# Fitting a nanobody to an ArsR-type helix-turn-helix protein

The site on this target, an HTH arsR-type domain-containing protein from Planctomycetota, posed a problem of mixed chemistry. Its largely helical surface set nonpolar side chains among acidic and basic ones, so a binder had to cover greasy patches while leaving each charge either a partner or access to water. All structures and outcomes here were computed from modelled complexes rather than measured.

Target sequence: MNKCSHSYTETIFDMEMLLYKKQAAMAKAIGHPIRIAALEFVAGGEQCVCDIAEAVGTERSNLSKHLSVMVNAGVLASRKDGLKVMYRVKTPCVVRFLDCLKDCLKEQAAEQRKILDAMG

Starting nanobody: QVKLEESGGGLVQAGGSLRLSCAASGSIDRIYVMGWFRQAPGKEREFVADIYLNLDFTYYADSVKGRFTIYRDNYKNTVYLQMNSLKPEDTAVYYCNAKKLGSIGGYWGQGTQVTVSS

Predicted structure:
């Protein structure tokens, strides 16, 4: 293999695919109803696991697994505060992305309603 | 119930500045994002800027980036839009918007007119 001719082209393609892998990992981390609900709740400010579990309506042990997925992906960050573990949004643009998805779903539902009303 | 009251609109010459204010009142404890949209006559309402109140995160439409700045008052439930280097195409009714945790809908103000003359 010609190492000189590959360095420029290899860098370009390697960078694009690495970015896609990182994007996919972050999307997978938020791709669950429990994780979306938890993330939305924490978007209102830093929260302890107890309060998140209550807000989402799930068991703490199940929630802890989901929060770990999001911490490992860099979506959330955790810290100890005395006896509690606190979670905060580390990547705020992900919250905005989910709000955009919510707006798209609302627009789709409104369009379907208009079609059904026209059919009468 | 959330009430949003806009103020600070008016008439200004091109190149000038205005600051819009939006004060939130009522059941405001779970508001997590506030922002601005605008609507010119005969056009659809378009996004301008928003701020995620507890995340120190702002986002701008490309058309206003670098000219407009959104920020909050830490002591009041008020969000501001500082509009600099105004252009005639910025002429619109500006609406404040807020979203609450756990709600699918949002809240809208009545709007404030901004008119930029050449």
């Amino acid at each position: 293999m010609n190492k000189c001719s590959h360095s420029y082209t290899e860098t370009i393609f390697d960078m694009e695919m690495l970015l896609y892998k990182k994007q996919a990992a972050m999307a997978k981390a938020i791709g669950h109803p429990i994780r979306i609900a938890a993330l939305e709740f924490v978007a209102g400010g830093e929260q302890c696991v107890c309060d998140i579990a209550e807000a989402v309506g799930t068991e703490r042990s199940n929630l802890s697994k989901h929060l770990s997925v999001m911490v490992n992906a860099g979506v959330l960050a955790s810290r100890k505060d005395g006896l509690k573990v606190m979670y905060r949004v580390k990547t705020p643009c992900v919250v905005r992305f989910l709000d955009c998805l919510k707006d798209c779903l609302k627009e789709q539902a409104a369009e379907q309603r208009k079609i059904l009303d026209a059919m009468g | 119930q959330v009430k949003l009251e806009e103020s600070g609109g008016g008439l200004v010459q091109a190149g000038g500045s205005l600051r819009l204010s939006c004060a939130a009142s009522g059941s405001i404890d779970r508001i997590y994002v506030m922002g601005w949209f605008r609507q010119a006559p005969g056009k659809e309402r378009e996004f301008v800027a928003d701020i995620y109140l507890n995340l120190d995160f702002t986002y701008y439409a490309d058309s206003v980036k670098g000219r407009f700045t959104i920020y909050r008052d830490n002591y009041k439930n008020t969000v501001y839009l500082q509009m600099n280097s105004l252009k005639p195409e910025d002429t619109a009714v500006y609406y404040c918007n807020a979203k609450k945790l756990g709600s699918i809908g949002g809240y809208w103000g009545q709007g404030t007119q901004v008119t930029v003359s050449s």

Numbering runs sequentially along each chain, not by an antibody scheme. Each round made one or more swaps in the incumbent, the best design up to that point.

## Round 1

Changing leucine 55 to valine in the binder's CDR2 loop sent predicted binding far below that of the starting design. Leucine had rested against the target's Ala43, Val89, Pro92 and Val95, whereas the valine design could not be placed reliably. A shorter side chain that branches next to the backbone may have fitted this nonpolar patch poorly.

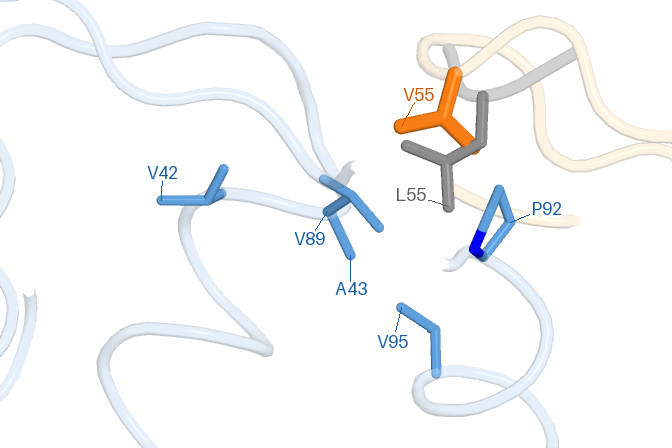
Leucine 55 to valine, with the old side chain in gray, the new one in orange, and target residues including Ala43, Val89 and Pro92 in blue. In every panel, a dashed line is a polar contact in that particular model; the discussion ignores those that don't recur across predictions.

## Round 2

The prediction for tyrosine 32 to aspartate, in CDR1, was a large loss. Tyrosine had touched the target's Ala43 and Asp99 and hydrogen-bonded to the latter. No dependable model of the variant complex emerged, but removing the ring and putting a negative charge near another acid was a plausible cause.

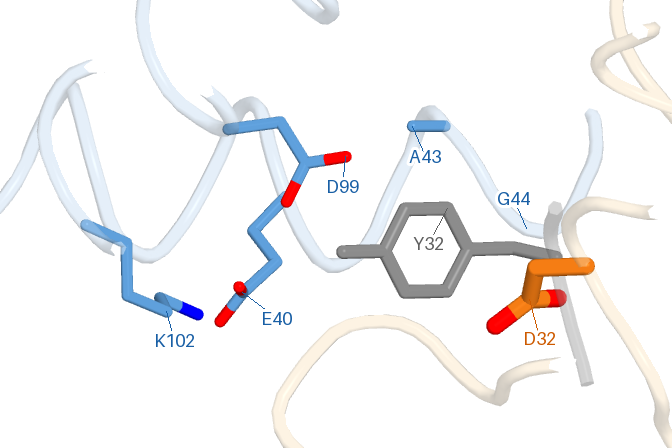
Tyrosine 32 to aspartate, beside target Glu40, Ala43 and Asp99.

## Round 3

Swapping phenylalanine 57 to methionine, in CDR2, probably impaired binding, according to the models. The ring had lain across the target's Pro92, Cys93 and Arg96, while methionine kept only Pro92. The binder's Leu55 and Leu101 also slipped off target Ala43 and Gly44, respectively. A broad, flat face seemed to suit this surface better than a flexible chain.

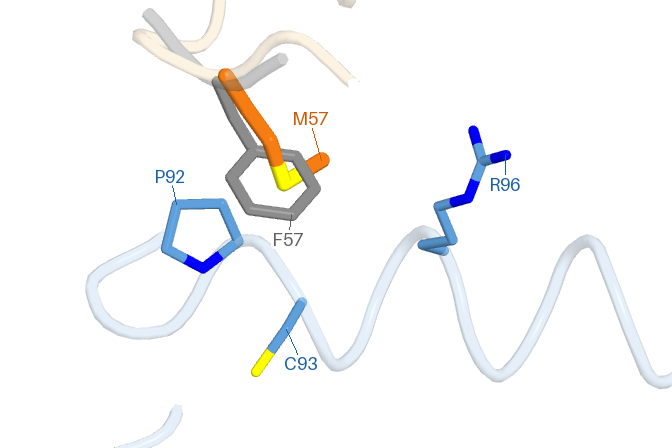
Phenylalanine 57 to methionine, with target Pro92, Cys93 and Arg96.

## Round 4

For arginine 30 to glycine, in CDR1, the computed verdict was no real difference. Arginine had only grazed the target's Phe41, and glycine made no lasting contact, so there was apparently little to lose. The starting design remained the incumbent.

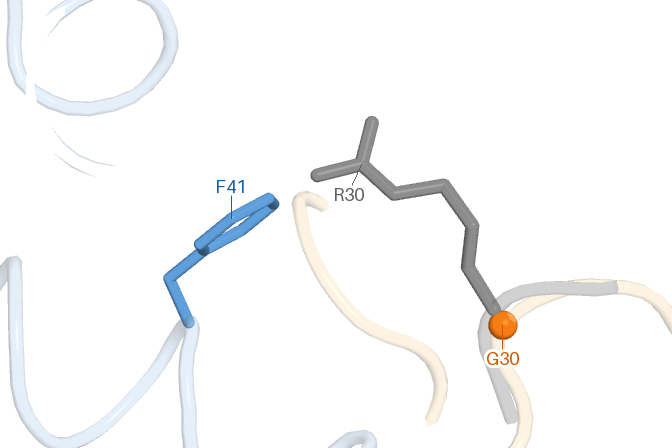
Arginine 30 to glycine, near target Phe41.

## Round 5

Changing glycine 102 to phenylalanine, in CDR3, raised predicted binding above the incumbent's. Glycine had scarcely reached the target's Glu40. Phenylalanine settled against target Ala37, Glu40 and Phe41, and its backbone formed a hydrogen bond to Glu40. The gain likely came from covering surface that glycine, with no side chain, had left unused. This design became the incumbent.

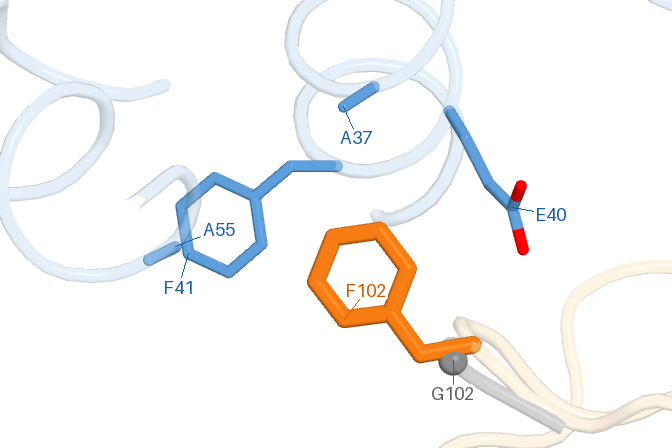
Glycine 102 to phenylalanine, among target Ala37, Glu40, Phe41 and Ala55.

## Round 6

The prediction for leucine 55 to tyrosine was a loss. Tyrosine hydrogen-bonded to the target backbone at Val42 and Val89 and touched Ala43, Gly45, Arg88 and Val89, but gave up leucine's contacts with Pro92 and Val95. The binder's Asn54 and Phe57 found new contacts too, yet Phe57 left target Cys93 and Arg96, and binder Tyr32 lost its packing against target Asp99. The larger ring may have displaced its neighbours at a cost the new hydrogen bonds could not repay.

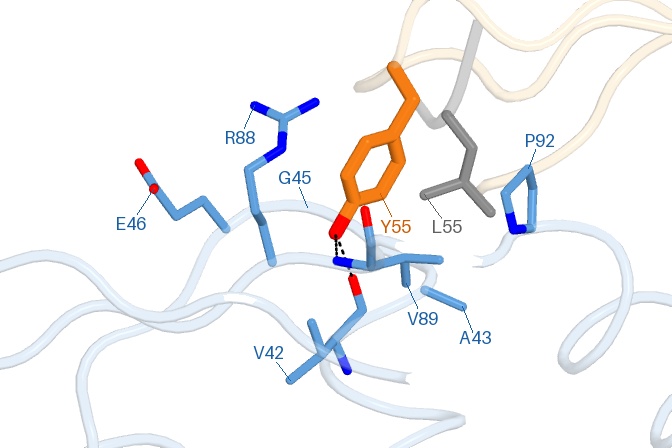
Leucine 55 to tyrosine, with target Val42, Ala43, Arg88 and Val89.

## Round 7

Swapping phenylalanine 57 to tyrosine probably made no difference to binding, as modelled. Both rings covered the target's Pro92, Cys93 and Arg96, suggesting that the aromatic face mattered and the added hydroxyl was merely tolerated. The incumbent stayed in place.

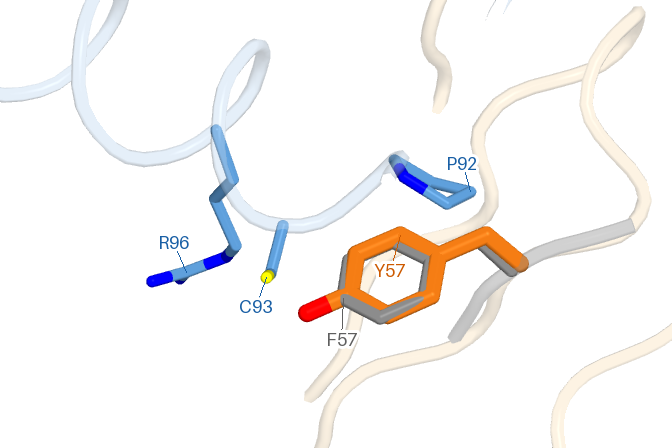
Phenylalanine 57 to tyrosine, beside target Pro92, Cys93 and Arg96.

## Round 8

For isoleucine 104 to leucine, in CDR3, the computed verdict was about the same. Leucine lost isoleucine's packing against the target's Lys106 but kept the hydrogen bond to it. That bond came from the binder's backbone, which may explain why the side chain mattered little. The swap was not kept.

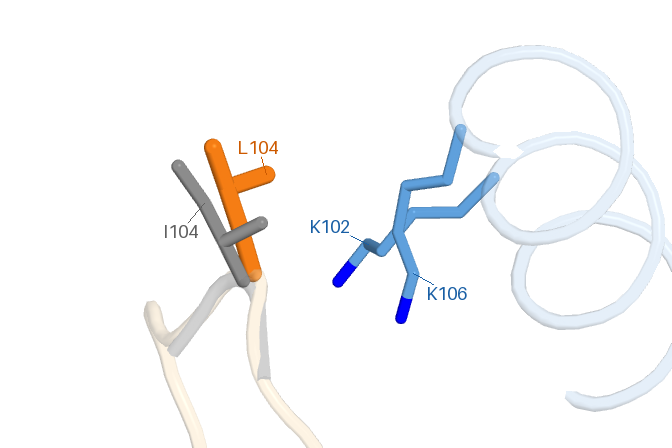
Isoleucine 104 to leucine, near target Lys102 and Lys106.

## Round 9

Changing phenylalanine 57 to tyrosine, glycine 105 to aspartate and glycine 106 to aspartate together lifted predicted binding above the incumbent's. The binder's Tyr57 kept the earlier ring's contacts. In CDR3, Asp105 only brushed the target's Lys106, as glycine had, while binder Asp106 made a salt bridge to that lysine from a previously unengaged position.

Since the tyrosine swap had been neutral alone, the new charge pair was the likeliest explanation, although neither aspartate was tested separately. All three swaps were carried forward.

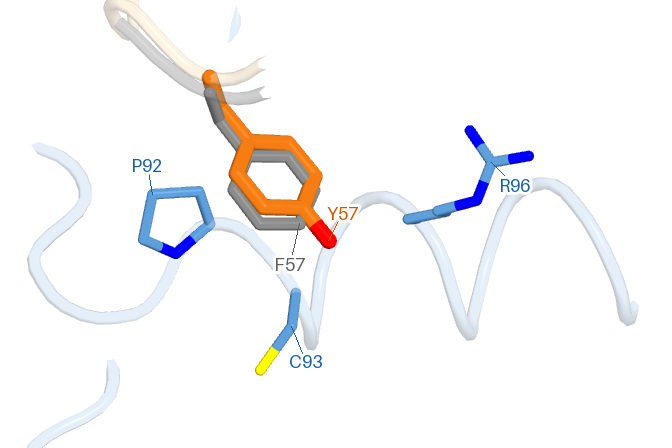
Phenylalanine 57 to tyrosine, shown with target Pro92, Cys93 and Arg96.

## Round 10

The prediction for isoleucine 104 to phenylalanine was essentially no change. The backbone hydrogen bond to the target's Lys106 persisted, and the ring added packing against that residue and target Lys102. Meanwhile, binder Leu101 lost touch with target Phe41, perhaps cancelling any benefit. Isoleucine stayed.

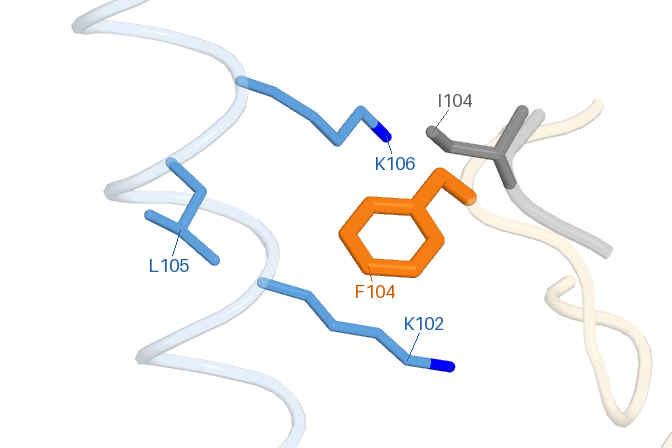
Isoleucine 104 to phenylalanine, beside target Lys102, Leu105 and Lys106.

## Round 11

Swapping leucine 101 to isoleucine, in CDR3, probably improved binding, the models indicated. Isoleucine held on to the target's Glu40 and Phe41 but dropped Gly44, while binder Tyr32 gained packing against target Glu40. Moving the branch point of an equally large nonpolar side chain may have let the neighbouring ring settle closer, though the contacts explained the gain only in part. This design became the incumbent.

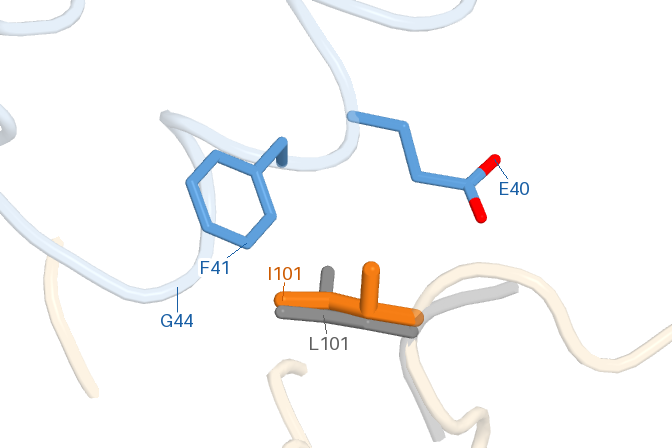
Leucine 101 to isoleucine, with target Glu40, Phe41 and Gly44.

## Round 12

For leucine 55 to proline, the computed verdict was worse. Proline retained the target's Val89 and Pro92 but missed Ala43. Despite some new contacts nearby, binder Tyr32, Tyr57 and Phe102 lost their packing against target Glu40, Arg96 and Ala55, respectively. Proline restricts the backbone, so it may have reshaped CDR2 and shifted how the whole binder sat.

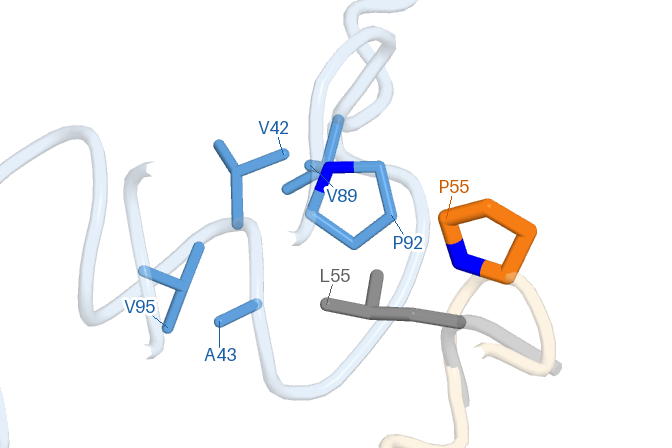
Leucine 55 to proline, among target Ala43, Val89, Pro92 and Val95.

## Round 13

Changing tyrosine 52 to aspartate, leucine 55 to asparagine and tyrosine 57 to methionine drove predicted binding far below the incumbent's. The binder's Tyr52 had leaned on target Val95 and Arg96 and hydrogen-bonded to Asp99, while the other two residues covered the patch around target Pro92. The variant gave no trustworthy arrangement to inspect. Stripping so much nonpolar surface from CDR2 was a likely cause, but no single swap could be blamed.

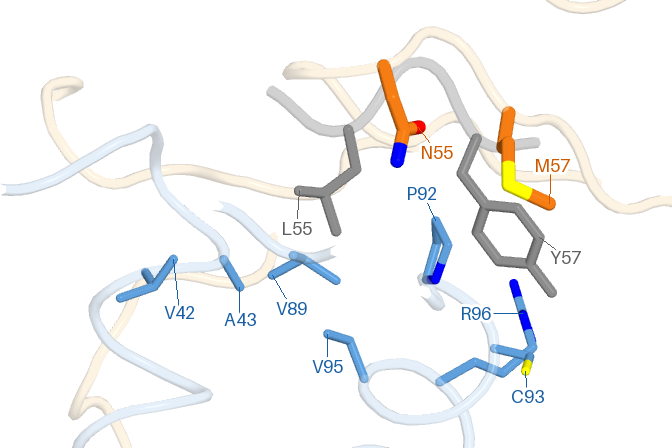
Leucine 55 to asparagine and tyrosine 57 to methionine, with target Ala43, Val89, Pro92 and Arg96.

## Round 14

The prediction for tyrosine 52 to arginine, tyrosine 57 to phenylalanine and phenylalanine 102 to tyrosine was a large loss. The binder's Arg52 formed a salt bridge with target Asp99, but left Val95 and brought its positive charge close to target Arg96. Binder Phe57 kept only target Pro92, while Tyr102 preserved its predecessor's contacts and added a hydrogen bond to the target backbone at Ala37.

Phenylalanine had served at position 57 before, so repulsion between the arginines was the leading suspect, though it was never isolated.

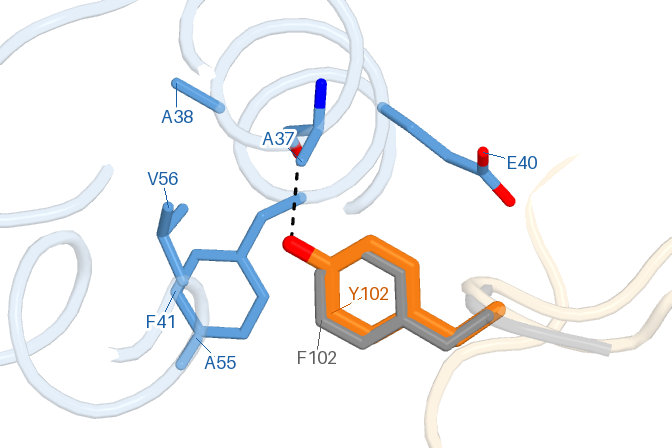
Phenylalanine 102 to tyrosine, beside target Ala37, Glu40, Phe41 and Ala55.

## Round 15

Swapping isoleucine 104 to phenylalanine, now on the incumbent carrying Ile101, probably left modelled binding unchanged. The ring touched the target's Lys102, and the backbone bond to Lys106 survived. Binder Tyr32 gained a hydrogen bond to target Glu40, but binder Lys99 approached the like charge of target Lys106. These effects may have offset each other, and the swap was set aside.

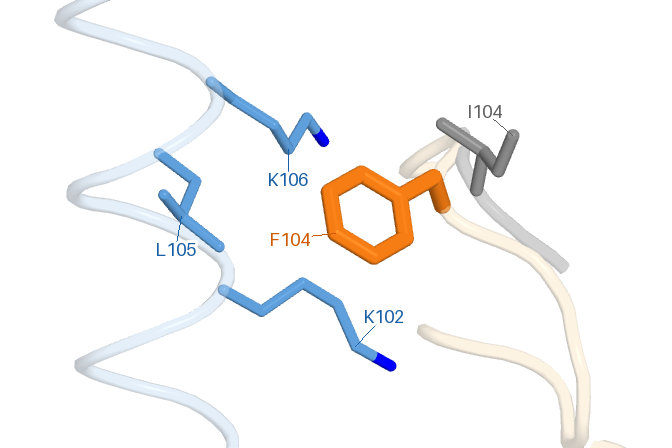
Isoleucine 104 to phenylalanine, with target Lys102, Leu105 and Lys106.

## Round 16

For leucine 55 to alanine, tyrosine 57 to phenylalanine and isoleucine 101 to proline, the computed verdict was worse. The binder's Pro101 still met target Glu40 and Phe41, but Ala55 only skimmed target Pro92, and Phe57 touched nothing beyond that proline. Binder Asn54 also left target Gly44 and Gly45. A loosened CDR2 seemed to outweigh new contacts from CDR1, though the swaps' effects could not be separated.

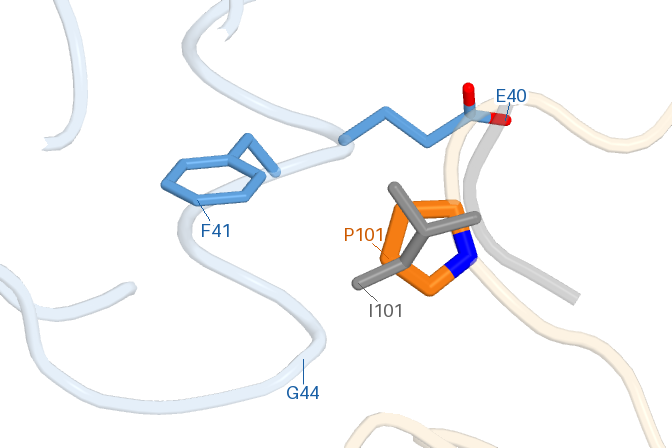
Isoleucine 101 to proline, near target Glu40, Phe41 and Gly44.

## Round 17

Changing tyrosine 32 to phenylalanine, phenylalanine 102 to histidine and aspartate 105 to tyrosine lowered predicted binding relative to the incumbent. The binder's Phe32 kept its packing but, lacking a hydroxyl, lost the hydrogen bond to target Asp99. Binder His102 retained the old contacts and bonded to the target backbone at Ala37, while Tyr105 hardly reached target Lys106. The missing hydroxyl, the more polar ring at 102 and the removed negative charge could each have contributed.

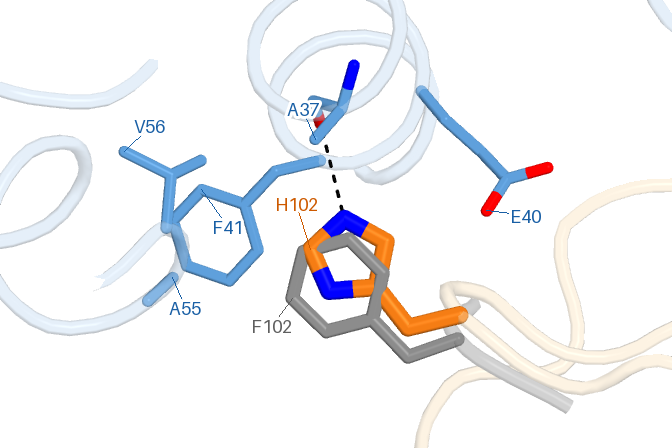
Phenylalanine 102 to histidine, among target Ala37, Glu40, Phe41 and Ala55.

## What the target wants from a binder

The best design was the incumbent from round 11, predicted to bind far better than the start through a confidently modelled interface. Its new residues were Tyr57, Ile101, Phe102, Asp105 and Asp106.

Final nanobody: QVKLEESGGGLVQAGGSLRLSCAASGSIDRIYVMGWFRQAPGKEREFVADIYLNLDYTYYADSVKGRFTIYRDNYKNTVYLQMNSLKPEDTAVYYCNAKKIFSIDDYWGQGTQVTVSS

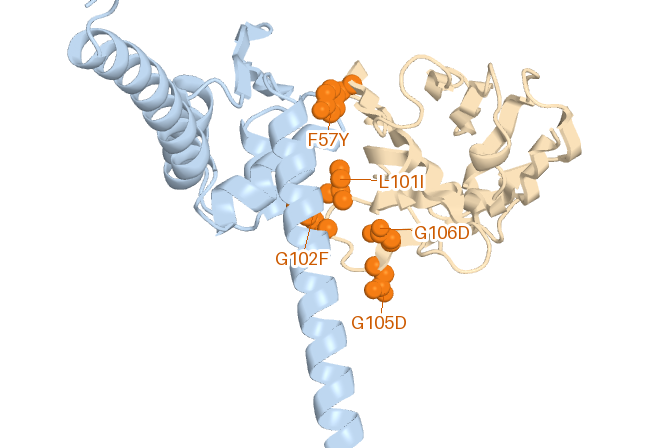
The whole final complex, with the target in pale blue, the binder in pale orange, and side chains that differ from the start as orange spheres.

In CDR2, the predictions favored leucine at 55 against the target's Ala43, Val89 and Pro92, and phenylalanine or tyrosine at 57 across target Pro92, Cys93 and Arg96. In CDR3, they favored isoleucine at 101 and phenylalanine at 102 over target Glu40 and Phe41. Binder position 104 bonded through its backbone and accepted each large nonpolar residue tried.

Around this packing, the favored design gave the target's charges partners. Binder Tyr32 and Tyr52 hydrogen-bonded to target Asp99, while binder Asp50, Lys99 and Asp106 paired with target Arg96, Asp103 and Lys106, respectively.

The predictions argued against resizing or stiffening binder position 55, removing the ring at 57, or placing an acid at 32. Less certainly, because the evidence came from combined swaps, they also disfavored either charge at 52 and the loss of the hydroxyl at 32.